# Replacing residues in an antibody against a transporting ATPase

The target, a gammaproteobacterial transporting ATPase or possibly one domain of it: MNLTGRTDAVQAEFEKVEIKPQAVEWILSASCGFRFQVSCDNLSGDREPDRVVFTLKVREQVLRYLVQGMPERTQILSDRLRAYYKIDSLTAVHFPVPS

The starting antibody Fv: VH: QVQLQQSGAELMNPGASVKISCKSTGYIFTNNAIEWVKQRPGHGLEWMGEIHAKKGLANHNEKFKGKAIFTADASSNTAYMELSSLTSEDSAVYYCARRRNEPGGGLDYWGQGTLVTVSA VL: DVLMTQTPLSLPVSLGDQASISCRSSQTLDDDDGDNDLEWYLQKPGQSPKLLIYKVSKRASGVPDRVSGSGSGTDFTLKISRVEAEDLGVYYCFQSDVLPDTFGGGTKLEIK

Here is the predicted structure of the unmutated complex.
Amino acid sequence: MNLTGRTDAVQAEFEKVEIKPQAVEWILSASCGFRFQVSCDNLSGDREPDRVVFTLKVREQVLRYLVQGMPERTQILSDRLRAYYKIDSLTAVHFPVPS
Amino acid sequence: QVQLQQSGAELMNPGASVKISCKSTGYIFTNNAIEWVKQRPGHGLEWMGEIHAKKGLANHNEKFKGKAIFTADASSNTAYMELSSLTSEDSAVYYCARRRNEPGGGLDYWGQGTLVTVSA
Amino acid sequence: DVLMTQTPLSLPVSLGDQASISCRSSQTLDDDDGDNDLEWYLQKPGQSPKLLIYKVSKRASGVPDRVSGSGSGTDFTLKISRVEAEDLGVYYCFQSDVLPDTFGGGTKLEIK
Repeated sequence: MNLTGRTDAVQAEFEKVEIKPQAVEWILSASCGFRFQVSCDNLSGDREPDRVVFTLKVREQVLRYLVQGMPERTQILSDRLRAYYKIDSLTAVHFPVPS
Repeated sequence: QVQLQQSGAELMNPGASVKISCKSTGYIFTNNAIEWVKQRPGHGLEWMGEIHAKKGLANHNEKFKGKAIFTADASSNTAYMELSSLTSEDSAVYYCARRRNEPGGGLDYWGQGTLVTVSA
Repeated sequence: DVLMTQTPLSLPVSLGDQASISCRSSQTLDDDDGDNDLEWYLQKPGQSPKLLIYKVSKRASGVPDRVSGSGSGTDFTLKISRVEAEDLGVYYCFQSDVLPDTFGGGTKLEIK
């Protein structure tokens, strides 16, 4: 265990259950023209490197959804939000690489 | 009928770059992703990444980031993969394949493969 | 990365036998709707891989019904009820649920 009581196994379980929901969140936020920051609340005490790594993983999932298709409800909501907020299409610029 | 036609075999020097083409016919090229797969003798199949021409998006297996670059030209219905800084580890058959237009739908059509041989 | 472990590595059979190939993932391939993004491919000598099964159990076009897939969680199986000469080659499982997508190591189906 590290100093926060968290192990690599806890980190892996968090990523397993959180990557896809946060990718959906990011797509919907981008559909509104809003910024998105990943949530690491369950990782208590996280530092910038951990957030950057997790953001990159979520971003990979976003790109997979944009390339191959996203869950039906997400696609419907994204289409409606983009129409309301006048965003033609989502591209890589809407999902910047974290620094 | 759907067909993916790849460019011919390449014999390359170490340190060079090579660009492999994958021309699609028989379907609307911009409706599907094209995925790239590496096959070395004795190493099975490796997923390298994917590209969707209409959306201008590519996704890489991290193992091949910096090694492979995926591009697509919608006007010629052709996807490309460029391999850089070639070494003997890059000697393989490279396939392009079409992903069905649904998540998890499988790679339903494959190119014939392009053999790349990097001289020792 | 998700490790896909296939067993056996080589499966010698007589024509007409049933063949069963196992694929195990290093983590649960959690589905969104009860479907796993798990696929099976056959590569005959000198040919490109060919899609047999997608979403665990759905047969691709032109695949005979003697070829079937099943499984869930971490354990997946491909079965061929009556092996014919056209079934010989190397079988690969493939997961596309967790990036990066990964293939199994392959199972060579060959004549005894």

The site centres on the target's helical stretch from Glu60 to Gln68, where hydrophobic Leu63, Leu66 and Val67 lie among polar side chains. Target Lys20 sits on another helical segment, and loops contribute Gly69, Thr91 and Ala92. At the start, the heavy chain covers the hydrophobic patch and Gln68, while acidic antibody residues pair with target Lys20 and Arg64.

Every structure and every change in binding here is computed, with nothing measured. Residues are numbered sequentially along each chain, and each candidate is built on and compared with the working design, the best so far.

## Heavy-chain Leu57→Ile and light-chain Asp32→Tyr

Problem: What do heavy-chain Leu57→Ile in CDR-H2 and light-chain Asp32→Tyr in CDR-L1 do together?

Solution: The pair outperforms the starting antibody in silico and becomes the working design. Leu57 lay against target Leu66, Thr91 and Ala92, whereas Ile57 covers Leu63, Leu66 and Val67. Asp32 only grazed target Lys20, but the tyrosine ring rests across Lys20, Pro21 and Val24. Either replacement could help by burying nonpolar surface.

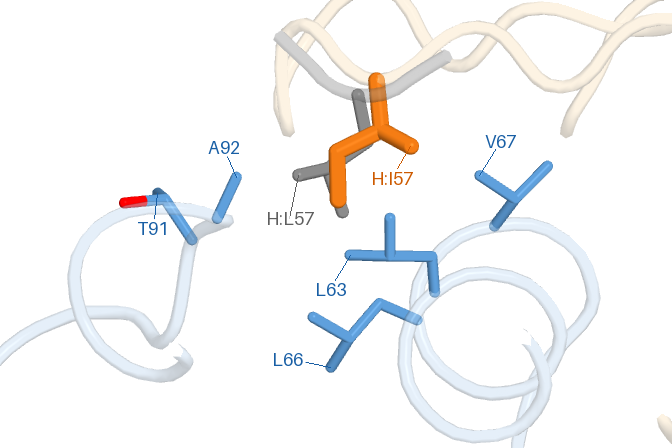
Heavy-chain Leu57→Ile, old side chain gray and new one orange, with target Leu63, Leu66, Val67, Thr91 and Ala92 in blue. These views use one predicted model apiece and draw its polar contacts as dashes; the text goes by what most predictions agree on, which may be fewer bonds.

## Heavy-chain Lys55→Leu with light-chain Asp30→Leu and Asp97→Glu

Problem: How does heavy-chain Lys55→Leu fare with light-chain Asp30→Leu and Asp97→Glu?

Solution: This candidate is predicted to bind far worse. Leu55 touches target Leu66 but cannot donate lysine's hydrogen bond to its backbone. Glu97 preserves a salt bridge to target Lys20, while those from light-chain positions 30 and 33 disappear. Losing these polar partners is a plausible cause.

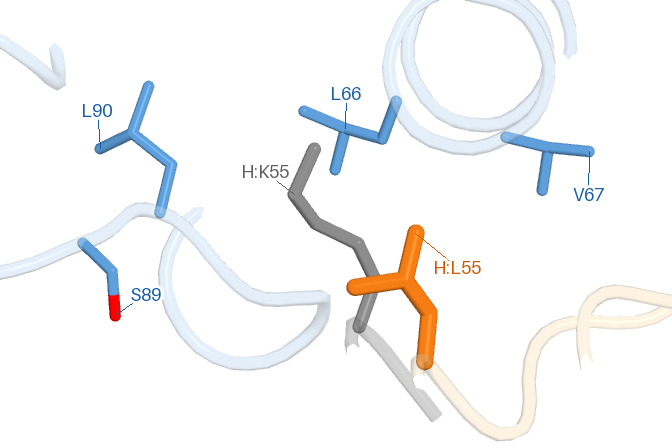
Heavy-chain Lys55→Leu near target Leu66, Val67, Ser89 and Leu90.

## Light-chain Tyr32→His and Asp37→Gln

Problem: What follows from light-chain Tyr32→His and Asp37→Gln, both in CDR-L1?

Solution: Predicted binding is about the same, so the working design stays. The smaller histidine ring keeps target Pro21 but gives up Lys20 and Val24, and position 37 remains peripheral. New CDR-H3 contacts with target Gly69 and Pro71 may offset the losses.

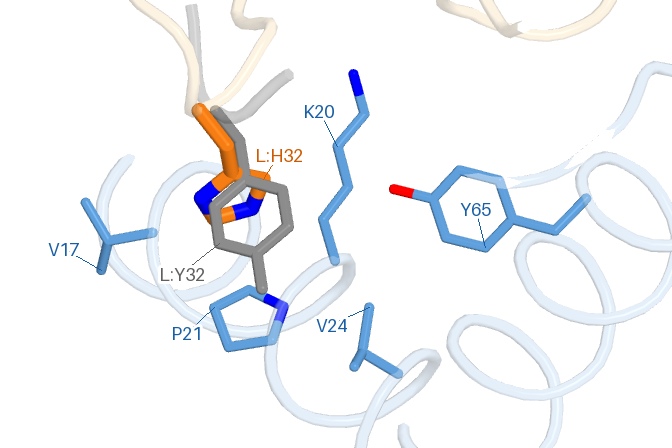
Light-chain Tyr32→His beside target Lys20, Pro21 and Val24.

## Heavy-chain Lys55→Arg

Problem: What does heavy-chain Lys55→Arg change in CDR-H2?

Solution: The replacement is expected to help, and it joins the working design. Arginine keeps lysine's hydrogen bond to the target's Leu66 backbone and adds one to the Leu90 backbone. Its broad guanidinium group probably suits this spot because it can bridge carbonyls from helix and loop.

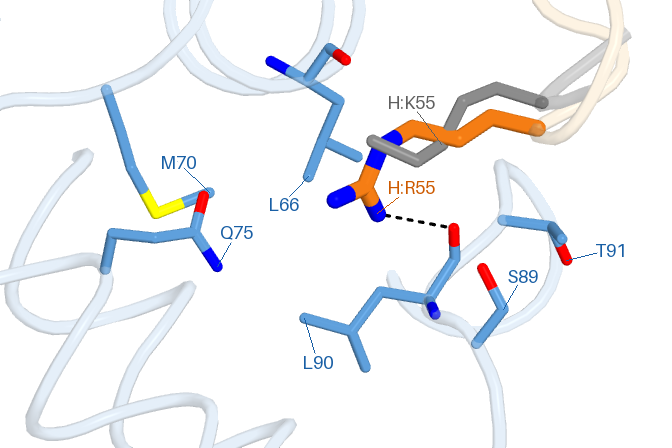
Heavy-chain Lys55→Arg among target Leu66, Ser89, Leu90 and Thr91.

## Heavy-chain Asn59→Gly with light-chain Tyr32→His and Ser96→Gln

Problem: Where do heavy-chain Asn59→Gly and light-chain Tyr32→His and Ser96→Gln lead?

Solution: The candidate underperforms in silico. Glycine lacks the amide that bonded to the target's Leu63 backbone, and His32 leaves the surface tyrosine covered. Gln96 gains a hydrogen bond to target Gln68, but the whole antibody shifts, making blame hard to assign.

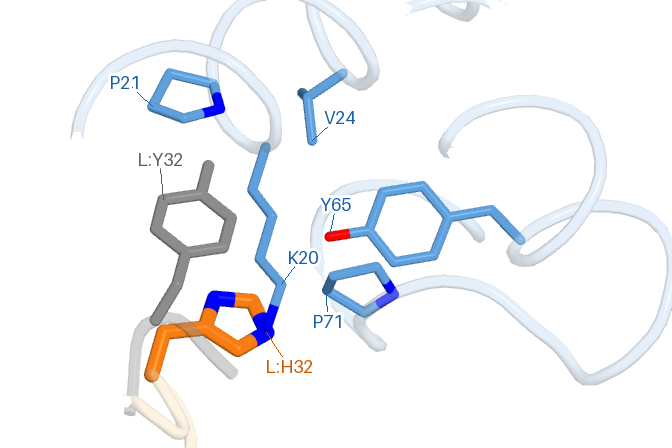
Light-chain Tyr32→His with target Lys20, Pro21, Val24 and Tyr65.

## Heavy-chain His52→Ser and Arg100→Ala

Problem: What happens with the smaller side chains of heavy-chain His52→Ser and Arg100→Ala?

Solution: The pair makes no real difference in silico and is set aside. Serine touches target Val67 as histidine did, and Arg100, in CDR-H3, had only brushed target Gln68. Neither large side chain appears essential.

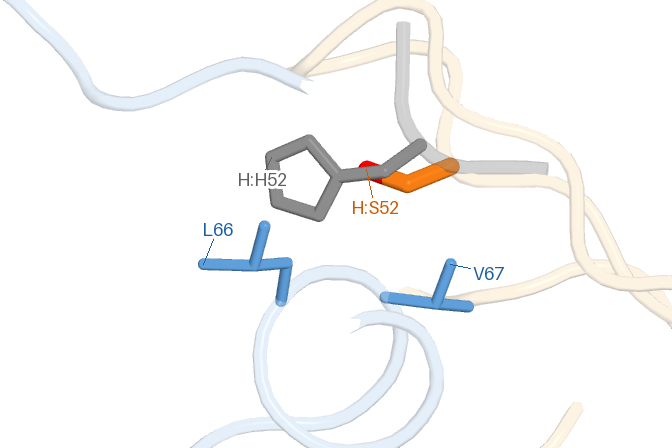
Heavy-chain His52→Ser next to target Leu66 and Val67.

## Heavy-chain Glu35→Asp and Asn59→Tyr

Problem: How do heavy-chain Glu35→Asp in CDR-H1 and Asn59→Tyr in CDR-H2 compare with the working design?

Solution: Together they are expected to hurt. The shorter Asp35 no longer reaches target Gln68, and heavy-chain Glu50 loses its hydrogen bond there too. Tyr59 bonds to the target's Glu60 backbone in place of Leu63. A looser hold on Gln68 or Leu63 may be responsible.

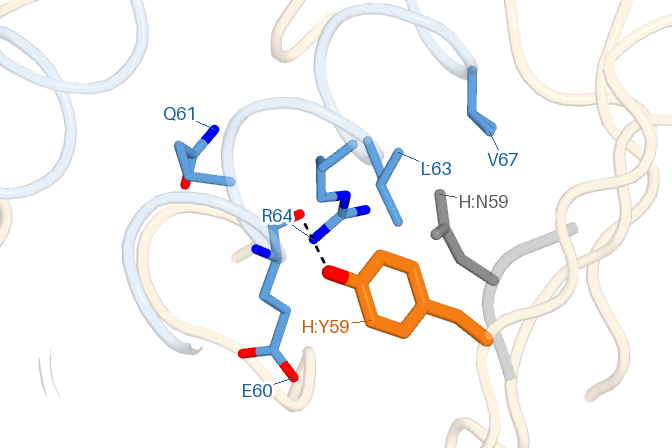
Heavy-chain Asn59→Tyr alongside target Glu60, Leu63 and Arg64.

## Heavy-chain Ile57→Tyr with light-chain Tyr32→Glu and Asp37→Asn

Problem: What is the effect of heavy-chain Ile57→Tyr with light-chain Tyr32→Glu and Asp37→Asn?

Solution: Modelled binding is much worse. Tyr57 still covers the target's hydrophobic patch, but neighbouring heavy-chain Asn59 loses its bond to the target's Leu63 backbone. Glu32 abandons target Lys20, Pro21 and Val24, and Asn37 sits clear of the target. Crowding at 57 and lost ring contact at 32 could each contribute.

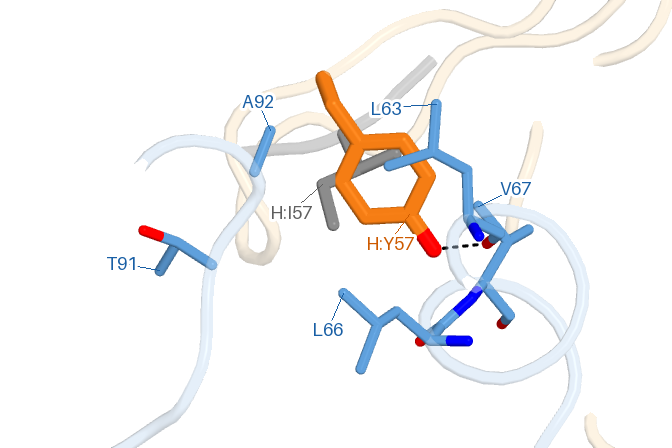
Heavy-chain Ile57→Tyr over target Leu63, Leu66, Val67 and Ala92.

## Light-chain Val98→Phe

Problem: What does an aromatic ring do in CDR-L3, through light-chain Val98→Phe?

Solution: It is predicted to weaken binding. Valine skimmed target Arg64, and phenylalanine finds no lasting partner. Light-chain Asp33 also loses its hydrogen bond to target Tyr65, so the cost may be indirect, through disturbed neighbouring loops.

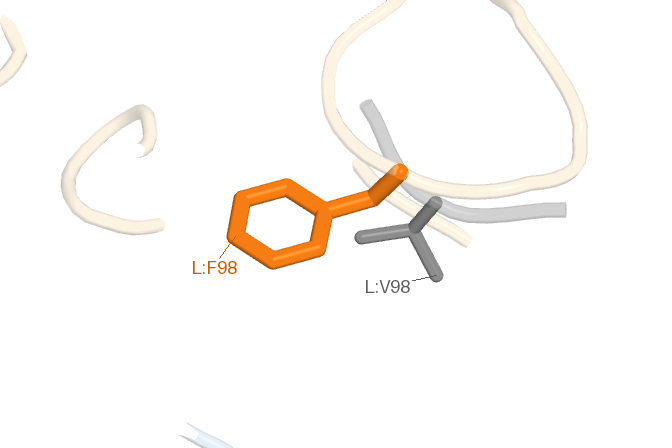
Light-chain Val98→Phe, with no target residue near enough to draw.

## Heavy-chain Glu35→Arg and Ile51→Val

Problem: How does the antibody respond to heavy-chain Glu35→Arg and Ile51→Val?

Solution: It underperforms the working design in silico. Arg35 trades a hydrogen bond to target Gln68 for a position near the like-charged target Arg64, which loses its salt bridge to heavy-chain Glu50. Val51 gives up only a faint touch on target Val67, so repulsion seems the likelier cause.

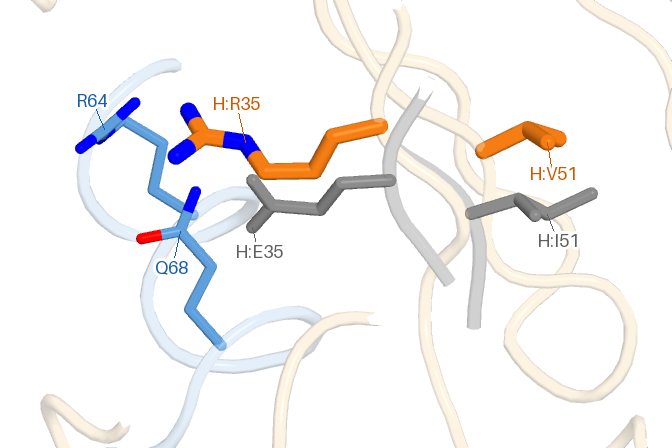
Heavy-chain Glu35→Arg and Ile51→Val with target Arg64 and Gln68.

## Heavy-chain Ile57→Arg and light-chain Tyr32→Trp

Problem: What comes of heavy-chain Ile57→Arg with light-chain Tyr32→Trp?

Solution: The predicted outcome is far worse. The complex cannot be modelled reliably, so the new contacts are unknown. Arginine would bring charge to the target's hydrophobic patch, and tryptophan would add bulk near target Pro21, but these explanations are conjecture.

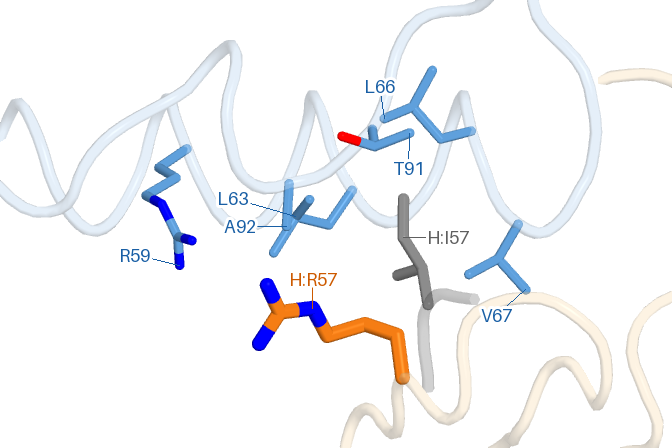
Heavy-chain Ile57→Arg with target Arg59, Leu63, Leu66 and Val67.

## Heavy-chain Ile57→Met and light-chain Ser96→Tyr

Problem: How does heavy-chain Ile57→Met perform alongside light-chain Ser96→Tyr?

Solution: This pair underperforms by a wide margin in silico, and no trustworthy binding arrangement emerges. Flexible methionine may fit the target's hydrophobic patch less well than branched isoleucine. Tyrosine may also be too large where serine sat close to target Arg64 and Gln68.

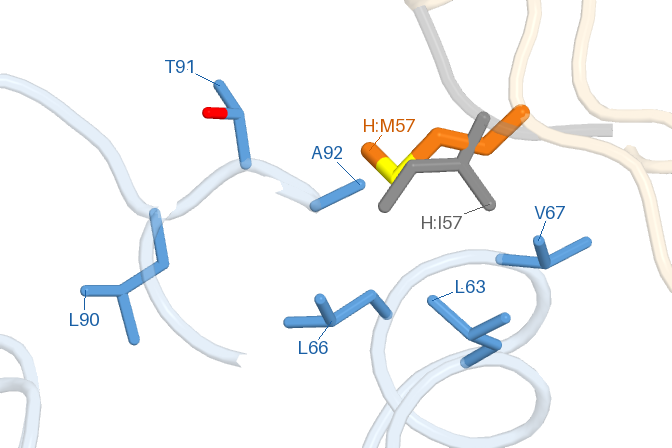
Heavy-chain Ile57→Met with target Leu63, Leu66, Val67 and Thr91.

## Heavy-chain His52→Ser and Arg55→Lys

Problem: What do heavy-chain His52→Ser and Arg55→Lys do to CDR-H2?

Solution: Expected binding is essentially unchanged, and the working design stands. Ser52 maintains contact with target Val67, while Lys55 loses arginine's bonds to the target's Leu66 and Leu90 backbones. The contacts do not readily explain the tie, which suggests that arginine's advantage depends on its surroundings.

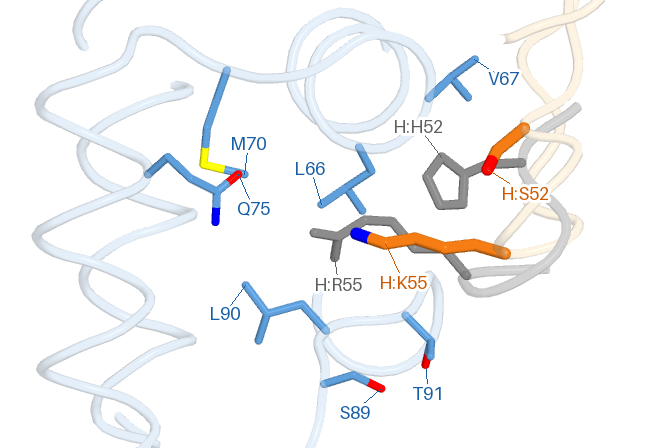
Heavy-chain Arg55→Lys and His52→Ser near target Leu66, Val67 and Leu90.

## Heavy-chain His52→Ser and Gly106→Gln with light-chain Pro100→Ser

Problem: What results from heavy-chain His52→Ser and Gly106→Gln plus light-chain Pro100→Ser?

Solution: The candidate is predicted to bind better, and all three replacements enter the working design. Ser52 still meets target Val67, and the other two positions, in CDR-H3 and CDR-L3, lie off the interface before and after.

Elsewhere, heavy-chain Arg55 gains a hydrogen bond to target Ser89, Ile57 reaches target Ala92, and the heavy-chain Gly104 backbone bonds to target Gln68. Heavy-chain Glu35 loses its bond to target Gln68, and Glu50 its salt bridge to target Arg64. The loops may settle differently, though no single replacement can take the credit.

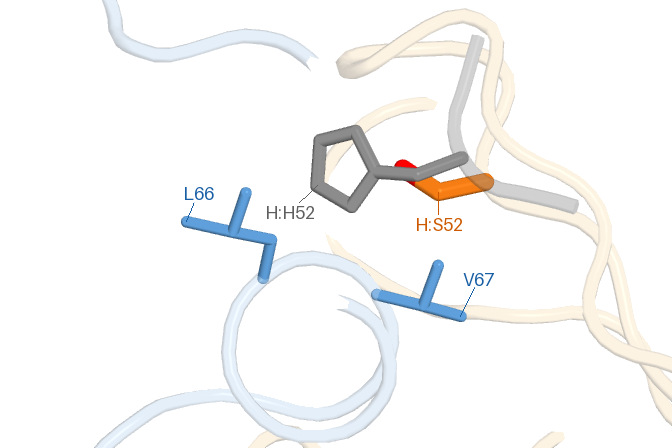
Heavy-chain His52→Ser beside target Leu66 and Val67.

## Light-chain Gln27→Trp

Problem: What does light-chain Gln27→Trp do at the edge of CDR-L1?

Solution: Tryptophan is expected to hurt. It reaches target Ala12 and Lys16, where glutamine made no contact, but heavy-chain Ile57 lets go of target Thr91 and Ala92. The new peripheral contact may come at the expense of the fit across the site.

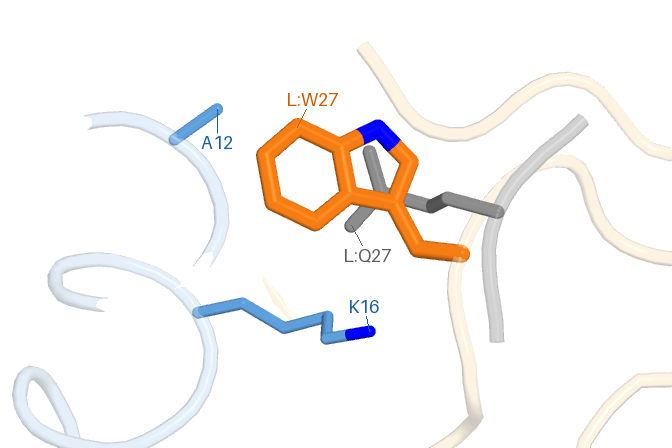
Light-chain Gln27→Trp with target Ala12 and Lys16.

## Heavy-chain Arg55→His

Problem: How does heavy-chain Arg55→His affect the interface?

Solution: Histidine underperforms arginine in silico. It retains the hydrogen bond to the target's Leu66 backbone but loses those to Ser89 and Leu90. The shorter, mostly neutral side chain probably cannot span helix and loop.

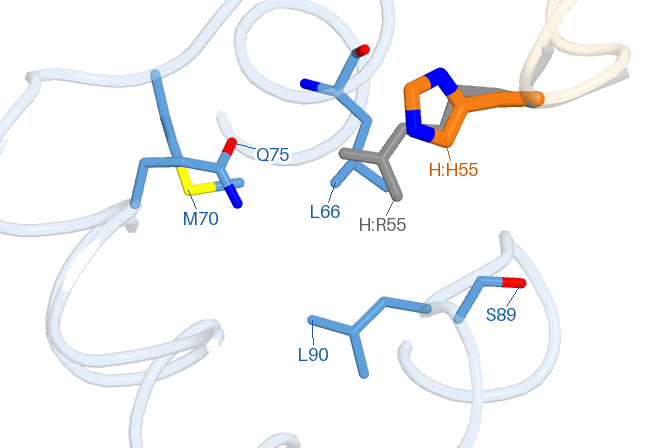
Heavy-chain Arg55→His facing target Leu66, Ser89 and Leu90.

## Heavy-chain Pro103→Tyr with light-chain Asp97→Glu and Leu99→Trp

Problem: What happens when heavy-chain Pro103→Tyr accompanies light-chain Asp97→Glu and Leu99→Trp?

Solution: The combination is predicted to bind worse. Tyr103 covers the same target residues as proline, Tyr65 and Gly69 to Pro71. Glu97 adds a salt bridge to target Lys20, and Trp99 a hydrogen bond to target Glu60. However, heavy-chain Ala33 leaves target Val67, and Ile57 leaves target Thr91 and Ala92, so the added bulk may unseat the heavy chain.

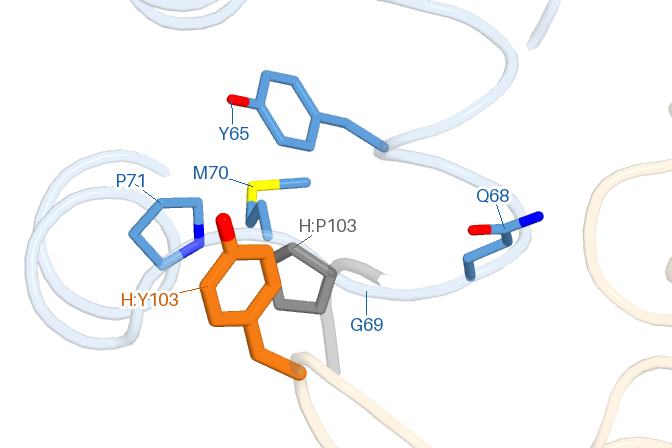
Heavy-chain Pro103→Tyr against target Tyr65, Gly69, Met70 and Pro71.

## The resulting design

The best design overall carries heavy-chain His52→Ser, Lys55→Arg, Leu57→Ile and Gly106→Gln, with light-chain Asp32→Tyr and Pro100→Ser. It is predicted to bind far better than the starting antibody, and its interface is modelled with confidence.

Its sequence: VH: QVQLQQSGAELMNPGASVKISCKSTGYIFTNNAIEWVKQRPGHGLEWMGEISAKRGIANHNEKFKGKAIFTADASSNTAYMELSSLTSEDSAVYYCARRRNEPGGQLDYWGQGTLVTVSA VL: DVLMTQTPLSLPVSLGDQASISCRSSQTLDDYDGDNDLEWYLQKPGQSPKLLIYKVSKRASGVPDRVSGSGSGTDFTLKISRVEAEDLGVYYCFQSDVLSDTFGGGTKLEIK

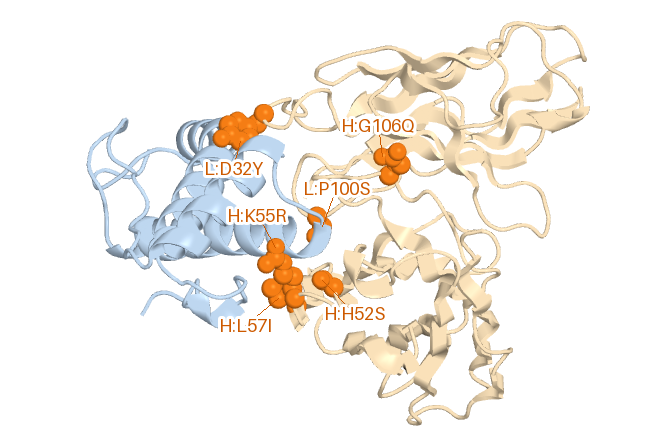
The whole final complex, with the target pale blue, the antibody pale orange and the side chains that differ from the start as orange spheres.

## What this target wants

On the heavy chain, the predictions favor a compact, branched hydrophobe at 57, with isoleucine covering target Leu63, Leu66 and Val67. They favor a long hydrogen-bond donor at 55, where arginine links target Leu66 to Ser89 and Leu90. Serine suffices at 52. Asn59 bonds to the target's Leu63 backbone, Glu50 and the CDR-H3 backbone hold target Gln68, and Pro103 fits the loop that follows it.

On the light chain, they favor a ring at 32, with tyrosine spanning target Lys20, Pro21 and Val24. Acidic partners suit the target's basic residues: Asp30 and Asp33 for Lys20, and Asp101 for Arg64.

The predictions disfavor histidine at heavy-chain 55 and large aromatics at light-chain 27 and 98. With less certainty, since these replacements came in groups, they also argue against positive charge near target Arg64, removing acids around target Lys20, and longer or bulkier side chains at heavy-chain 57. Extra contacts at the rim appear to be a poor trade when the heavy chain's fit loosens.